# Reading an antibody interface with an ApaG domain protein

The starting design is an antibody Fv that lies across strands of an ApaG domain protein from Conexibacter.

Target: MEADLLLCDHAEAINGKLYIMGAAWNLLQAPEQAITIALAIVVKVAWDEADTSHELIAELLDADGERIVMNGEPVAPSGRFELGRPTGVKPGSTLNMPLAFNLSGLVLGVGQYEWRLTIDGDPVARAPFAVVDPVAAV

Starting design: VH: EVKLQESGGGLVQPGGSMKLSCVASGFEFKYFAMSWVRQSPEKGLEWVAEILGISSKGATHYAESVKGKFIISRDDSKSRLYLQMNSLRAEDTGIYYCVLSSFFFSAMKYWGQGTSVTVSS VL: DIQLTQSPAFMAASPGEKVTITCSVSSSISTQGLHWYQQKSETSPKPWIYGAFFFQSGVPVRFSGSGSGTSYSLTISSMEAEDAATYYCQQYDSPPWTFGGGTKLEIK

Predicted structure:
């Protein structure tokens, strides 16, 4: 199973469409306060993978590959999804399942980070990014 | 660990006032939206009000049924959420929950145990 | 305001039976804004399913969610006695945030 993953400022998944604002960045200046970011995801479900249950995990990792923890919880939402086969669609078609995760209140220091998307135990997408100090001088 | 504890409920006569309080711990309170949700046998779960975090300048929103009667507020230095309830009526009777939404999906993830409010003569 | 209508309002199921509870939404919402809560007698609601099909830690694998737009479902593949509870759907897509009326699920 394949997926696309894009960092953005805001995203919504409505009736099979993604609505994405402020996408494609991979650098954040270190803010004085908590940040808001979003993940825009398209899961590409093969026809023979439809009508069966699948597990999805999105993890926020630090430079050492460790999950970021907030409020005593890893930043790693997980879910089970099952995409039905729509009527009138040719058997053998790939079906897109759009997902949006808007996250607020993240407290991240200067460093390297990565979102990693795993479906059924297999890594399918990643989105690395950095938080940088705007006043850093050499 | 996130902890939410409500207080201030009890019996009040119609037309009366009451102030609910919620003590929060285990997270950086000032950054997070907080809500009050009430529950009654007749109406089930009903969102009452929310107050946003410092990044949204503490903006408030109310259910239509309580606009002009209830005032939500917060004290970020004390990690406390408040609900001032005025002009109370029997329909305001219920269990009032202090609620913190998750930074994932904005779901109402953490609920206190609730404080009971009874509006009766 | 977005209205959520749950069906059925009451249901009894035998152990092992498949259970489906529906939530109809008066206008289309983002799937990430549709949540399910489980409430047992004398306790506060517990988050159960987020964003239509993501689950809280500790939710048994027999539970699943599905749907998009205006039609959402919570499914129990094989009913167990501990699943007897009231289930609420809730939207967090457009203020005011609204709940469904609940589905009371009992064991036969």
């Amino acid at each position: 199973m394949e997926a696309d993953l894009l960092l953005c400022d805001h995203a919504e998944a409505i009736n099979g469409k993604l609505y994405i604002m402020g996408a494609a960045w991979n650098l954040l200046q270190a803010p004085e306060q908590a940040i808001t970011i979003a993940l825009a995801i398209v899961v590409k479900v093969a026809w023979d993978e439809a009508d069966t249950s699948h597990e999805l995990i999105a993890e926020l990792l630090d430079a050492d590959g460790e999950r970021i923890v907030m409020n005593g919880e890893p930043v790693a939402p997980s879910g089970r999804f099952e995409l039905g086969r729509p009527t009138g669609v040719k058997p053998g078609s790939t079906l897109n399942m759009p997902l949006a995760f808007n996250l607020s209140g993240l407290v991240l220091g200067v460093g390297q980070y990565e979102w990693r998307l795993t479906i059924d135990g297999d890594p399918v997408a990643r989105a690395p990014f950095a938080v940088v100090d705007p006043v850093a001088a050499v | 660990e996130v902890k939410l504890q409500e207080s201030g409920g009890g019996l009040v006569q119609p037309g009366g006032s009451m102030k609910l309080s919620c003590v929060a711990s285990g997270f950086e309170f000032k950054y997070f939206a907080m809500s009050w949700v009430r529950q009654s046998p007749e109406k089930g779960l009903e969102w009452v009000a929310e107050i946003l975090g410092i990044s949204s300048k503490g903006a408030t929103h109310y259910a239509e049924s309580v606009k002009g009667k209830f005032i939500i507020s917060r004290d970020d230095s004390k990690s406390r959420l408040y609900l001032q309830m005025n002009s109370l009526r029997a329909e305001d009777t219920g269990i009032y929950y202090c609620v913190l939404s998750s930074f994932f999906f904005s779901a109402m993830k953490y609920w206190g145990q609730g404080t009971s409010v009874t509006v009766s003569s | 305001d977005i209205q959520l209508t749950q069906s059925p309002a009451f249901m009894a199921a035998s152990p092992g039976e498949k259970v489906t509870i529906t939530c109809s939404v008066s206008s289309s919402i983002s799937t990430q804004g549709l949540h399910w809560y489980q409430q047992k007698s004398e306790t506060s609601p517990k988050p159960w399913i987020y964003g239509a099909f993501f689950f809280q830690s500790g939710v048994p694998v027999r539970f699943s969610g599905s749907g998009s737009g205006t039609s959402y479902s919570l499914t129990i593949s094989s009913m167990e006695a501990e699943d007897a509870a009231t289930y609420y759907c809730q939207q967090y897509d457009s203020p005011p945030w609204t709940f469904g009326g609940g589905t009371k699920l009992e064991i036969k």

Every structure here is a computed model, and every binding outcome is a prediction rather than a measurement. H: and L: mark the binder's heavy and light chains, target residues have no prefix, and numbering is sequential along each chain.

In CDR-H3, H:Phe103, H:Phe104 and H:Phe105 cover a hydrophobic patch that includes Met70, Val75, Pro77 and Phe101. In CDR-L2, L:Phe53, L:Phe54 and L:Phe55 lie along the strand from Ser78 to Arg80. CDR-L1 meets the stretch from Ala11 to Asn15. Each candidate is compared with the reference, the best design so far.

## H: phenylalanine 104 to tyrosine

Q: Could you tell me whether this mutation improves affinity?

A: No, predicted affinity is steady, and the reference stays. The ring still rests on Val75, Pro77 and Leu103, adding hydrogen bonds to the Pro74 and Ala76 backbone. These may only repay the cost of taking a hydroxyl out of water.

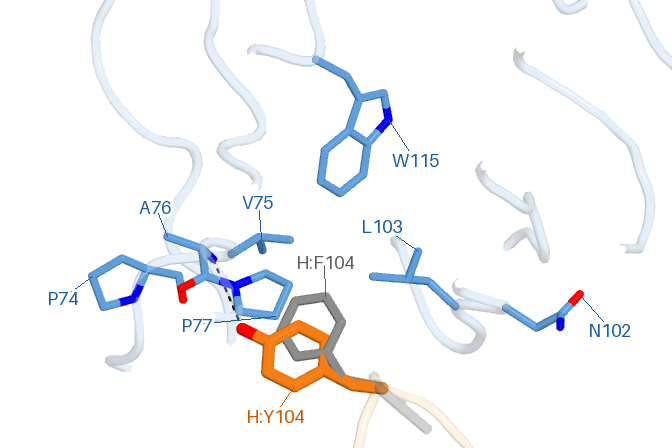
H: phenylalanine 104 (gray) to tyrosine (orange), with target residues including Pro74, Ala76 and Pro77 in blue. The close-ups each come from a single predicted structure, whose polar contacts are dashed; the discussion ignores those that don't recur across predictions.

## H: isoleucine 54 to leucine

Q: After this mutation, does binding go down?

A: No, predicted binding stays level, and the reference stands. Neither isomer makes lasting target contact from this CDR-H2 position. Hydrogen bonds from H:Ser55 to Gln33 and L:Pro60 to Arg80 disappear without evident cost.

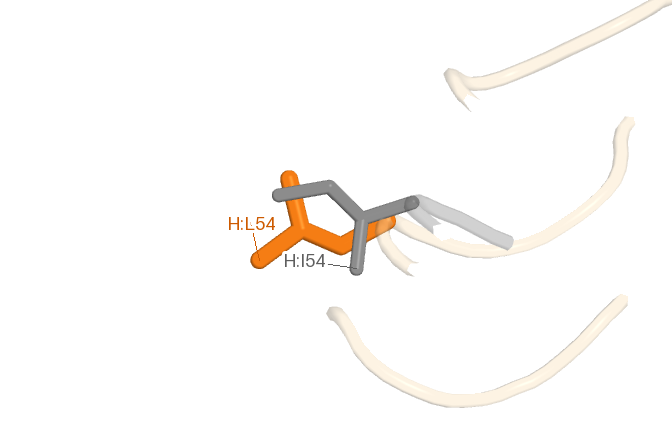
H: isoleucine 54 to leucine, with the old binder overlaid on the new pose.

## L: isoleucine 29 to phenylalanine

Q: Does this mutation raise, lower or preserve binding?

A: It preserves predicted binding and is not kept. Both side chains only graze Ala13 and Ile14, so the larger ring seems to find no extra surface to cover.

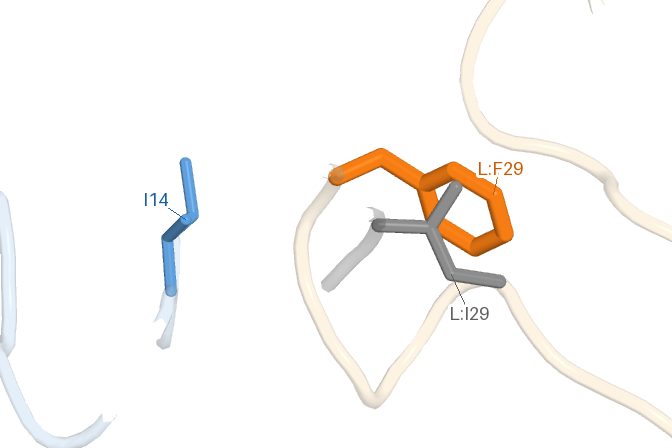
L: isoleucine 29 to phenylalanine, near Ile14.

## H: tyrosine 110 to histidine

Q: What does this mutation do to binding?

A: It leaves predicted binding about the same, so tyrosine stays. The shorter histidine loses the hydrogen bond to Glu73, while H:Tyr31 gains contact with Val107. The bond may be worth little, or its loss may be offset.

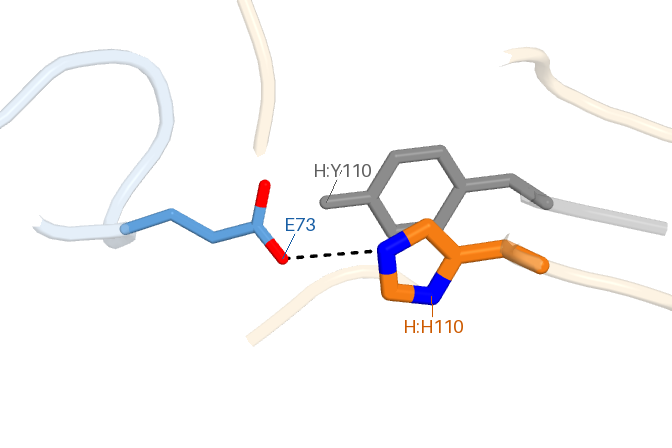
H: tyrosine 110 to histidine, near Glu73.

## L: phenylalanine 55 to glutamine

Q: Would you say this mutation improves affinity?

A: No, predicted affinity drops, and phenylalanine stays. Glutamine still leans on Arg80 but loses the Gly79 contact and the backbone hydrogen bond with Ser78, and hydrogen bonds elsewhere go too. A flat ring lying over glycine may help hold the two backbones together.

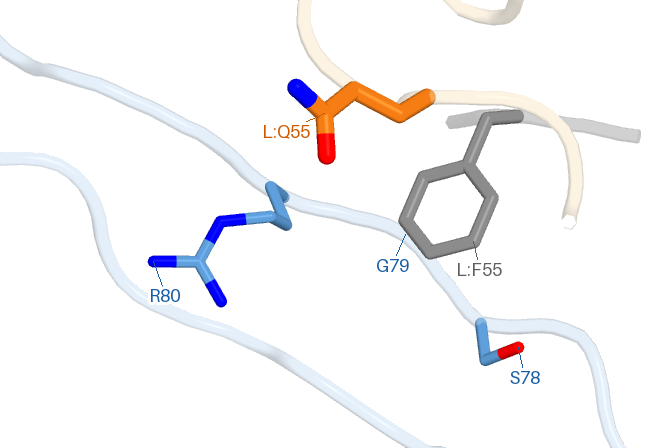
L: phenylalanine 55 to glutamine, with Ser78, Gly79 and Arg80.

## H: phenylalanine 103 to tyrosine

Q: Does binding fall after this mutation?

A: No, it stays level in the model, and the reference is unchanged. Tyrosine retains Met70, Val75 and the backbone bond with Ser104, trades Leu106 for Leu103, and hydrogen-bonds to the Pro74 backbone. The exchange looks about even.

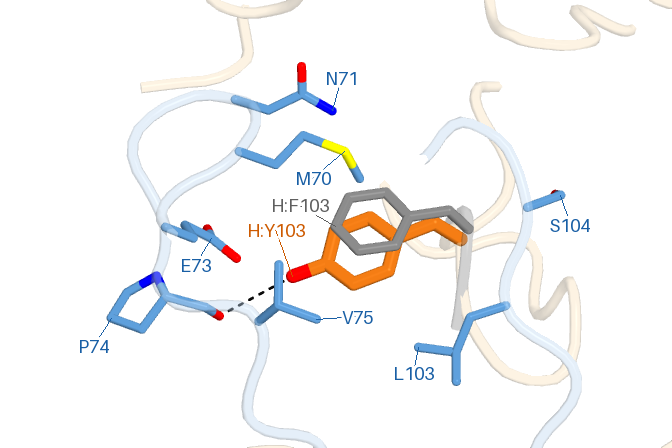
H: phenylalanine 103 to tyrosine, with Met70, Pro74, Val75 and Ser104.

## L: serine 30 to asparagine

Q: Is binding raised, lowered or preserved by this mutation?

A: Predicted binding is raised greatly, and this candidate becomes the reference. Like serine, asparagine sits against Glu12 and hydrogen-bonds to the Ala13 backbone, so its own contacts do not explain the gain.

Nearby, L:Gln32 gives up hydrogen bonds to Ala11 and Asn102, settles against Leu99 and bonds to the Ala100 backbone. H:Ser55 also gains packing against Gln33. The benefit may come from a resettling of CDR-L1.

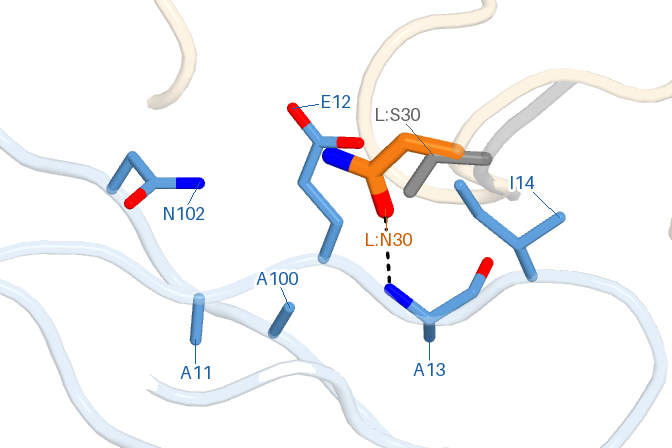
L: serine 30 to asparagine, with Glu12, Ala13, Ala100 and Asn102.

## L: phenylalanine 55 to glutamate

Q: How does this mutation affect binding?

A: It severely impairs predicted binding and is dropped. Glutamate only skims Ser78, Gly79 and Arg80. The backbone bond with Ser78 goes, as does that between L:Phe53 and Arg80, suggesting that the loop loosens from the strand.

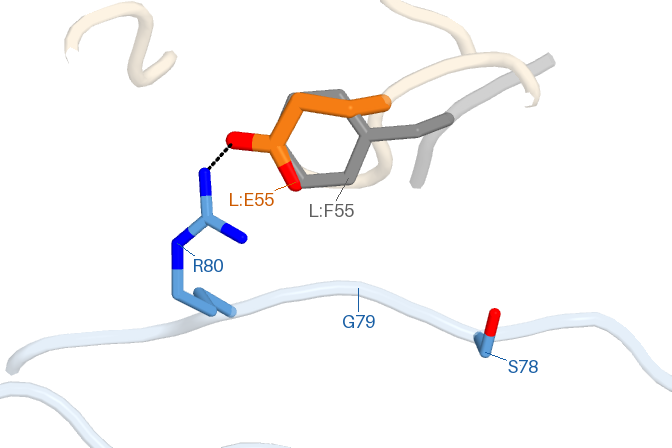
L: phenylalanine 55 to glutamate, with Ser78, Gly79 and Arg80.

## H: phenylalanine 104 to tyrosine, alongside L:Asn30

Q: Can you tell me whether this mutation improves affinity in the present reference?

A: No, predicted affinity is again steady, and phenylalanine stays. The hydrophobic contacts persist and the same bonds to Pro74 and Ala76 appear. An added hydrogen bond need not be a net gain.

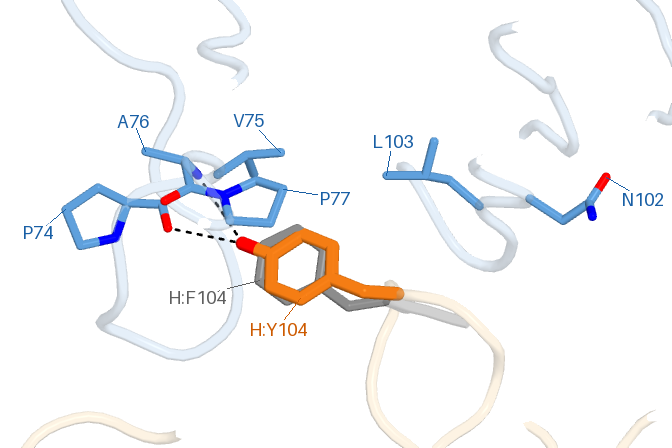
H: phenylalanine 104 to tyrosine, with Pro74, Val75, Ala76 and Pro77.

## H: serine 106 to tyrosine

Q: With this mutation, does binding go down?

A: No, predicted binding holds level, and serine stays. Tyrosine lies against Ser104, which serine hardly reaches, but covering a small polar residue probably offers little reward.

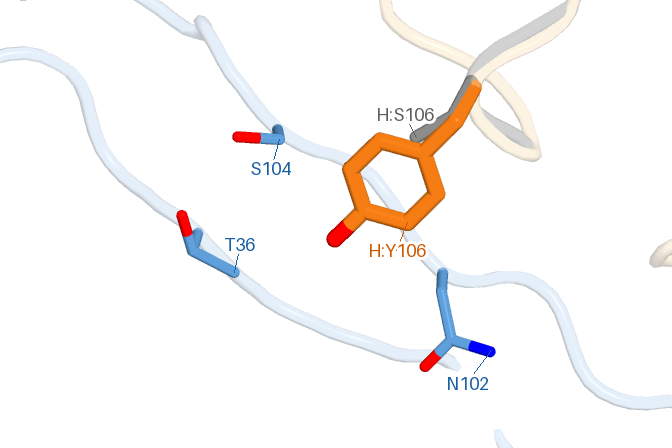
H: serine 106 to tyrosine, with Thr36, Asn102 and Ser104.

## H: phenylalanine 32 to tyrosine

Q: Will this mutation raise, lower or preserve binding?

A: It raises predicted binding and joins L:Asn30 in a new reference. The CDR-H1 ring stays on Gly105 and adds a hydrogen bond to its backbone, although some packing on Gln33 and Val75 is lost elsewhere. Glycine leaves its backbone accessible, which plausibly suits a hydroxyl on a ring already in place.

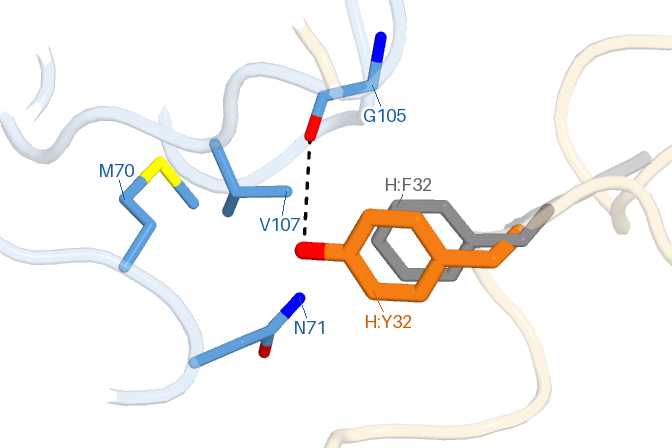
H: phenylalanine 32 to tyrosine, with Met70, Asn71, Gly105 and Val107.

## H: serine 102 to lysine

Q: What happens to binding with this mutation?

A: Predicted binding is greatly impaired, so serine stays. Serine has no stable target contact, and lysine merely brushes Ser104. Despite some gains elsewhere, H:Phe105 loses its backbone bond with Asn102, and H:Tyr31 its bond to Glu32. A long, charged side chain may disturb the shape of CDR-H3.

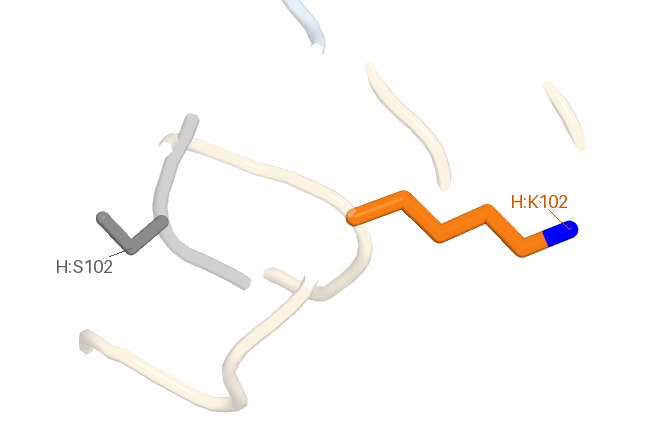
H: serine 102 to lysine, with the old binder overlaid on the new pose.

## L: glutamine 32 to glutamate

Q: Do you think this mutation improves affinity?

A: No, predicted affinity drops sharply, and glutamine stays. Glutamate keeps Phe101 but leaves Leu99 and Ala100 to bond with Asn102. Glutamine's amide can donate a hydrogen bond to a backbone carbonyl, whereas a carboxylate cannot and is probably costly to bury here.

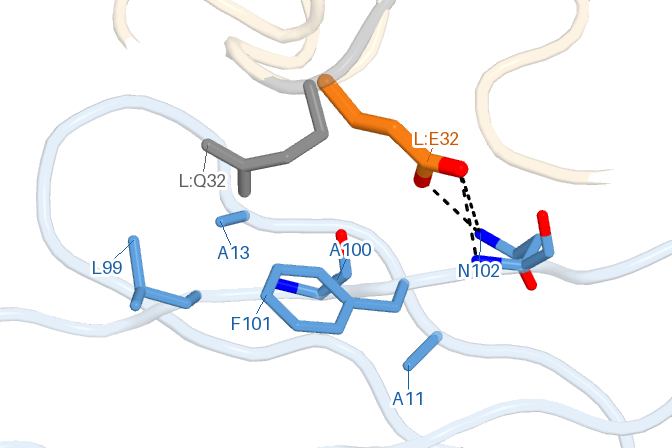
L: glutamine 32 to glutamate, with Leu99, Ala100, Phe101 and Asn102.

## L: phenylalanine 55 to glutamate, alongside H:Tyr32

Q: In the present reference, does this mutation bring binding down?

A: Yes, predicted binding goes down, and the reference stands. This time glutamate keeps the Ser78 backbone bond and forms a salt bridge with Arg80. Yet the ring's packing is gone, and L:Phe53 again loses its backbone bond with Arg80. Pairing charges apparently cannot compensate.

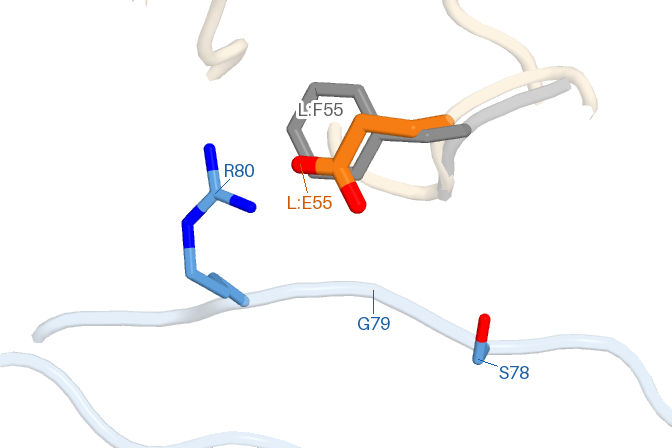
L: phenylalanine 55 to glutamate, beside Ser78, Gly79 and Arg80.

## L: glutamine 32 to tryptophan

Q: Does this mutation raise binding, lower it or preserve it?

A: It lowers predicted binding greatly and is discarded. Close packing from Leu99 to Phe101 and the Ala100 hydrogen bond give way to glancing contacts with His10 through Ala13, Ala100 and Asn102. The indole seems too bulky to settle where glutamine does.

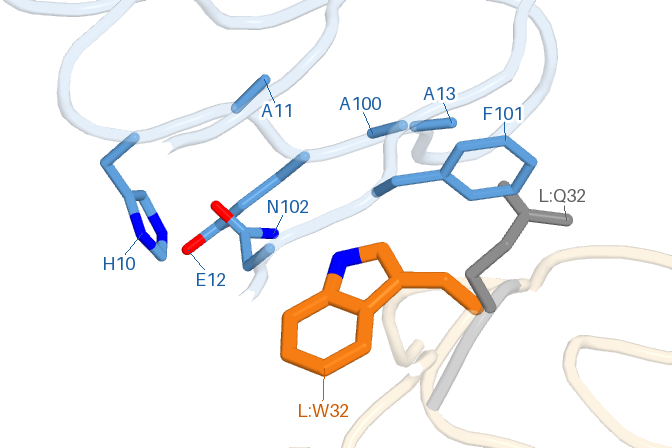
L: glutamine 32 to tryptophan, with His10 through Ala13 and Ala100 through Asn102.

## H: isoleucine 54 to lysine

Q: What effect does this mutation have on binding?

A: It impairs predicted binding, so isoleucine stays. Neither residue touches the target consistently, and the contacts do not explain why lysine fares worse when leucine is tolerated.

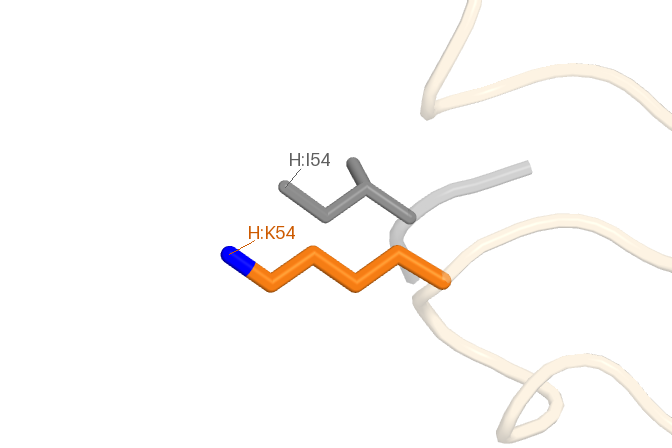
H: isoleucine 54 to lysine, with no target residue close enough to draw.

## H: phenylalanine 103 to tyrosine, alongside L:Asn30 and H:Tyr32

Q: Could you say whether this mutation now improves affinity?

A: No, predicted affinity drops, and phenylalanine stays. Tyrosine keeps Met70, Leu106 and the Ser104 backbone bond, and swaps Gly105 for Val75. Its earlier bond to Pro74 is absent, so an unpartnered hydroxyl may be why a once neutral mutation now carries a cost.

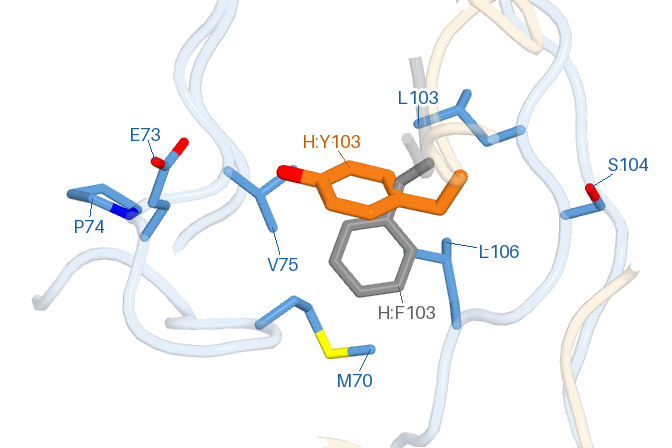
H: phenylalanine 103 to tyrosine, with Met70, Val75, Ser104 and Leu106.

## The final design and what the target wants

The best design carries L: serine 30 to asparagine and H: phenylalanine 32 to tyrosine. It is predicted to bind far better than the start, with a confidently modelled interface.

Final design: VH: EVKLQESGGGLVQPGGSMKLSCVASGFEFKYYAMSWVRQSPEKGLEWVAEILGISSKGATHYAESVKGKFIISRDDSKSRLYLQMNSLRAEDTGIYYCVLSSFFFSAMKYWGQGTSVTVSS VL: DIQLTQSPAFMAASPGEKVTITCSVSSSINTQGLHWYQQKSETSPKPWIYGAFFFQSGVPVRFSGSGSGTSYSLTISSMEAEDAATYYCQQYDSPPWTFGGGTKLEIK

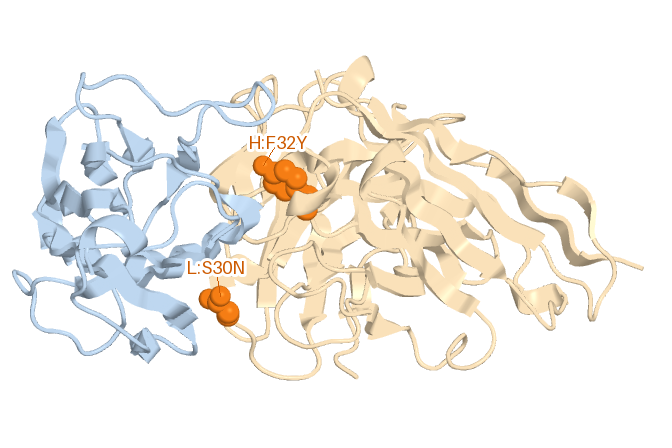
The final complex, with the target pale blue, the binder pale orange, and the L:Asn30 and H:Tyr32 side chains as orange spheres.

The predictions favor aromatic packing combined with hydrogen bonds to the target's backbone. Phenylalanines at H:103 to H:105 cover the hydrophobic patch while the loop's backbone pairs with Asn102 and Ser104. Those at L:53 to L:55 do likewise along Ser78 to Arg80. Around them, the models prefer asparagine at L:30, glutamine at L:32 against Leu99 to Phe101, and tyrosine at H:32 over Gly105. H:Lys109 adds a salt bridge with Glu73, though no candidate tests its worth.

The predictions argue against glutamine or glutamate at L:55, even with Arg80 nearby, and against glutamate or tryptophan at L:32. They also disfavor lysine at H:54 and H:102, although neither original residue has a steady hold on the target. An added hydroxyl depends on its setting: it is predicted to help at H:32, make little difference at H:104, and be neutral or harmful at H:103.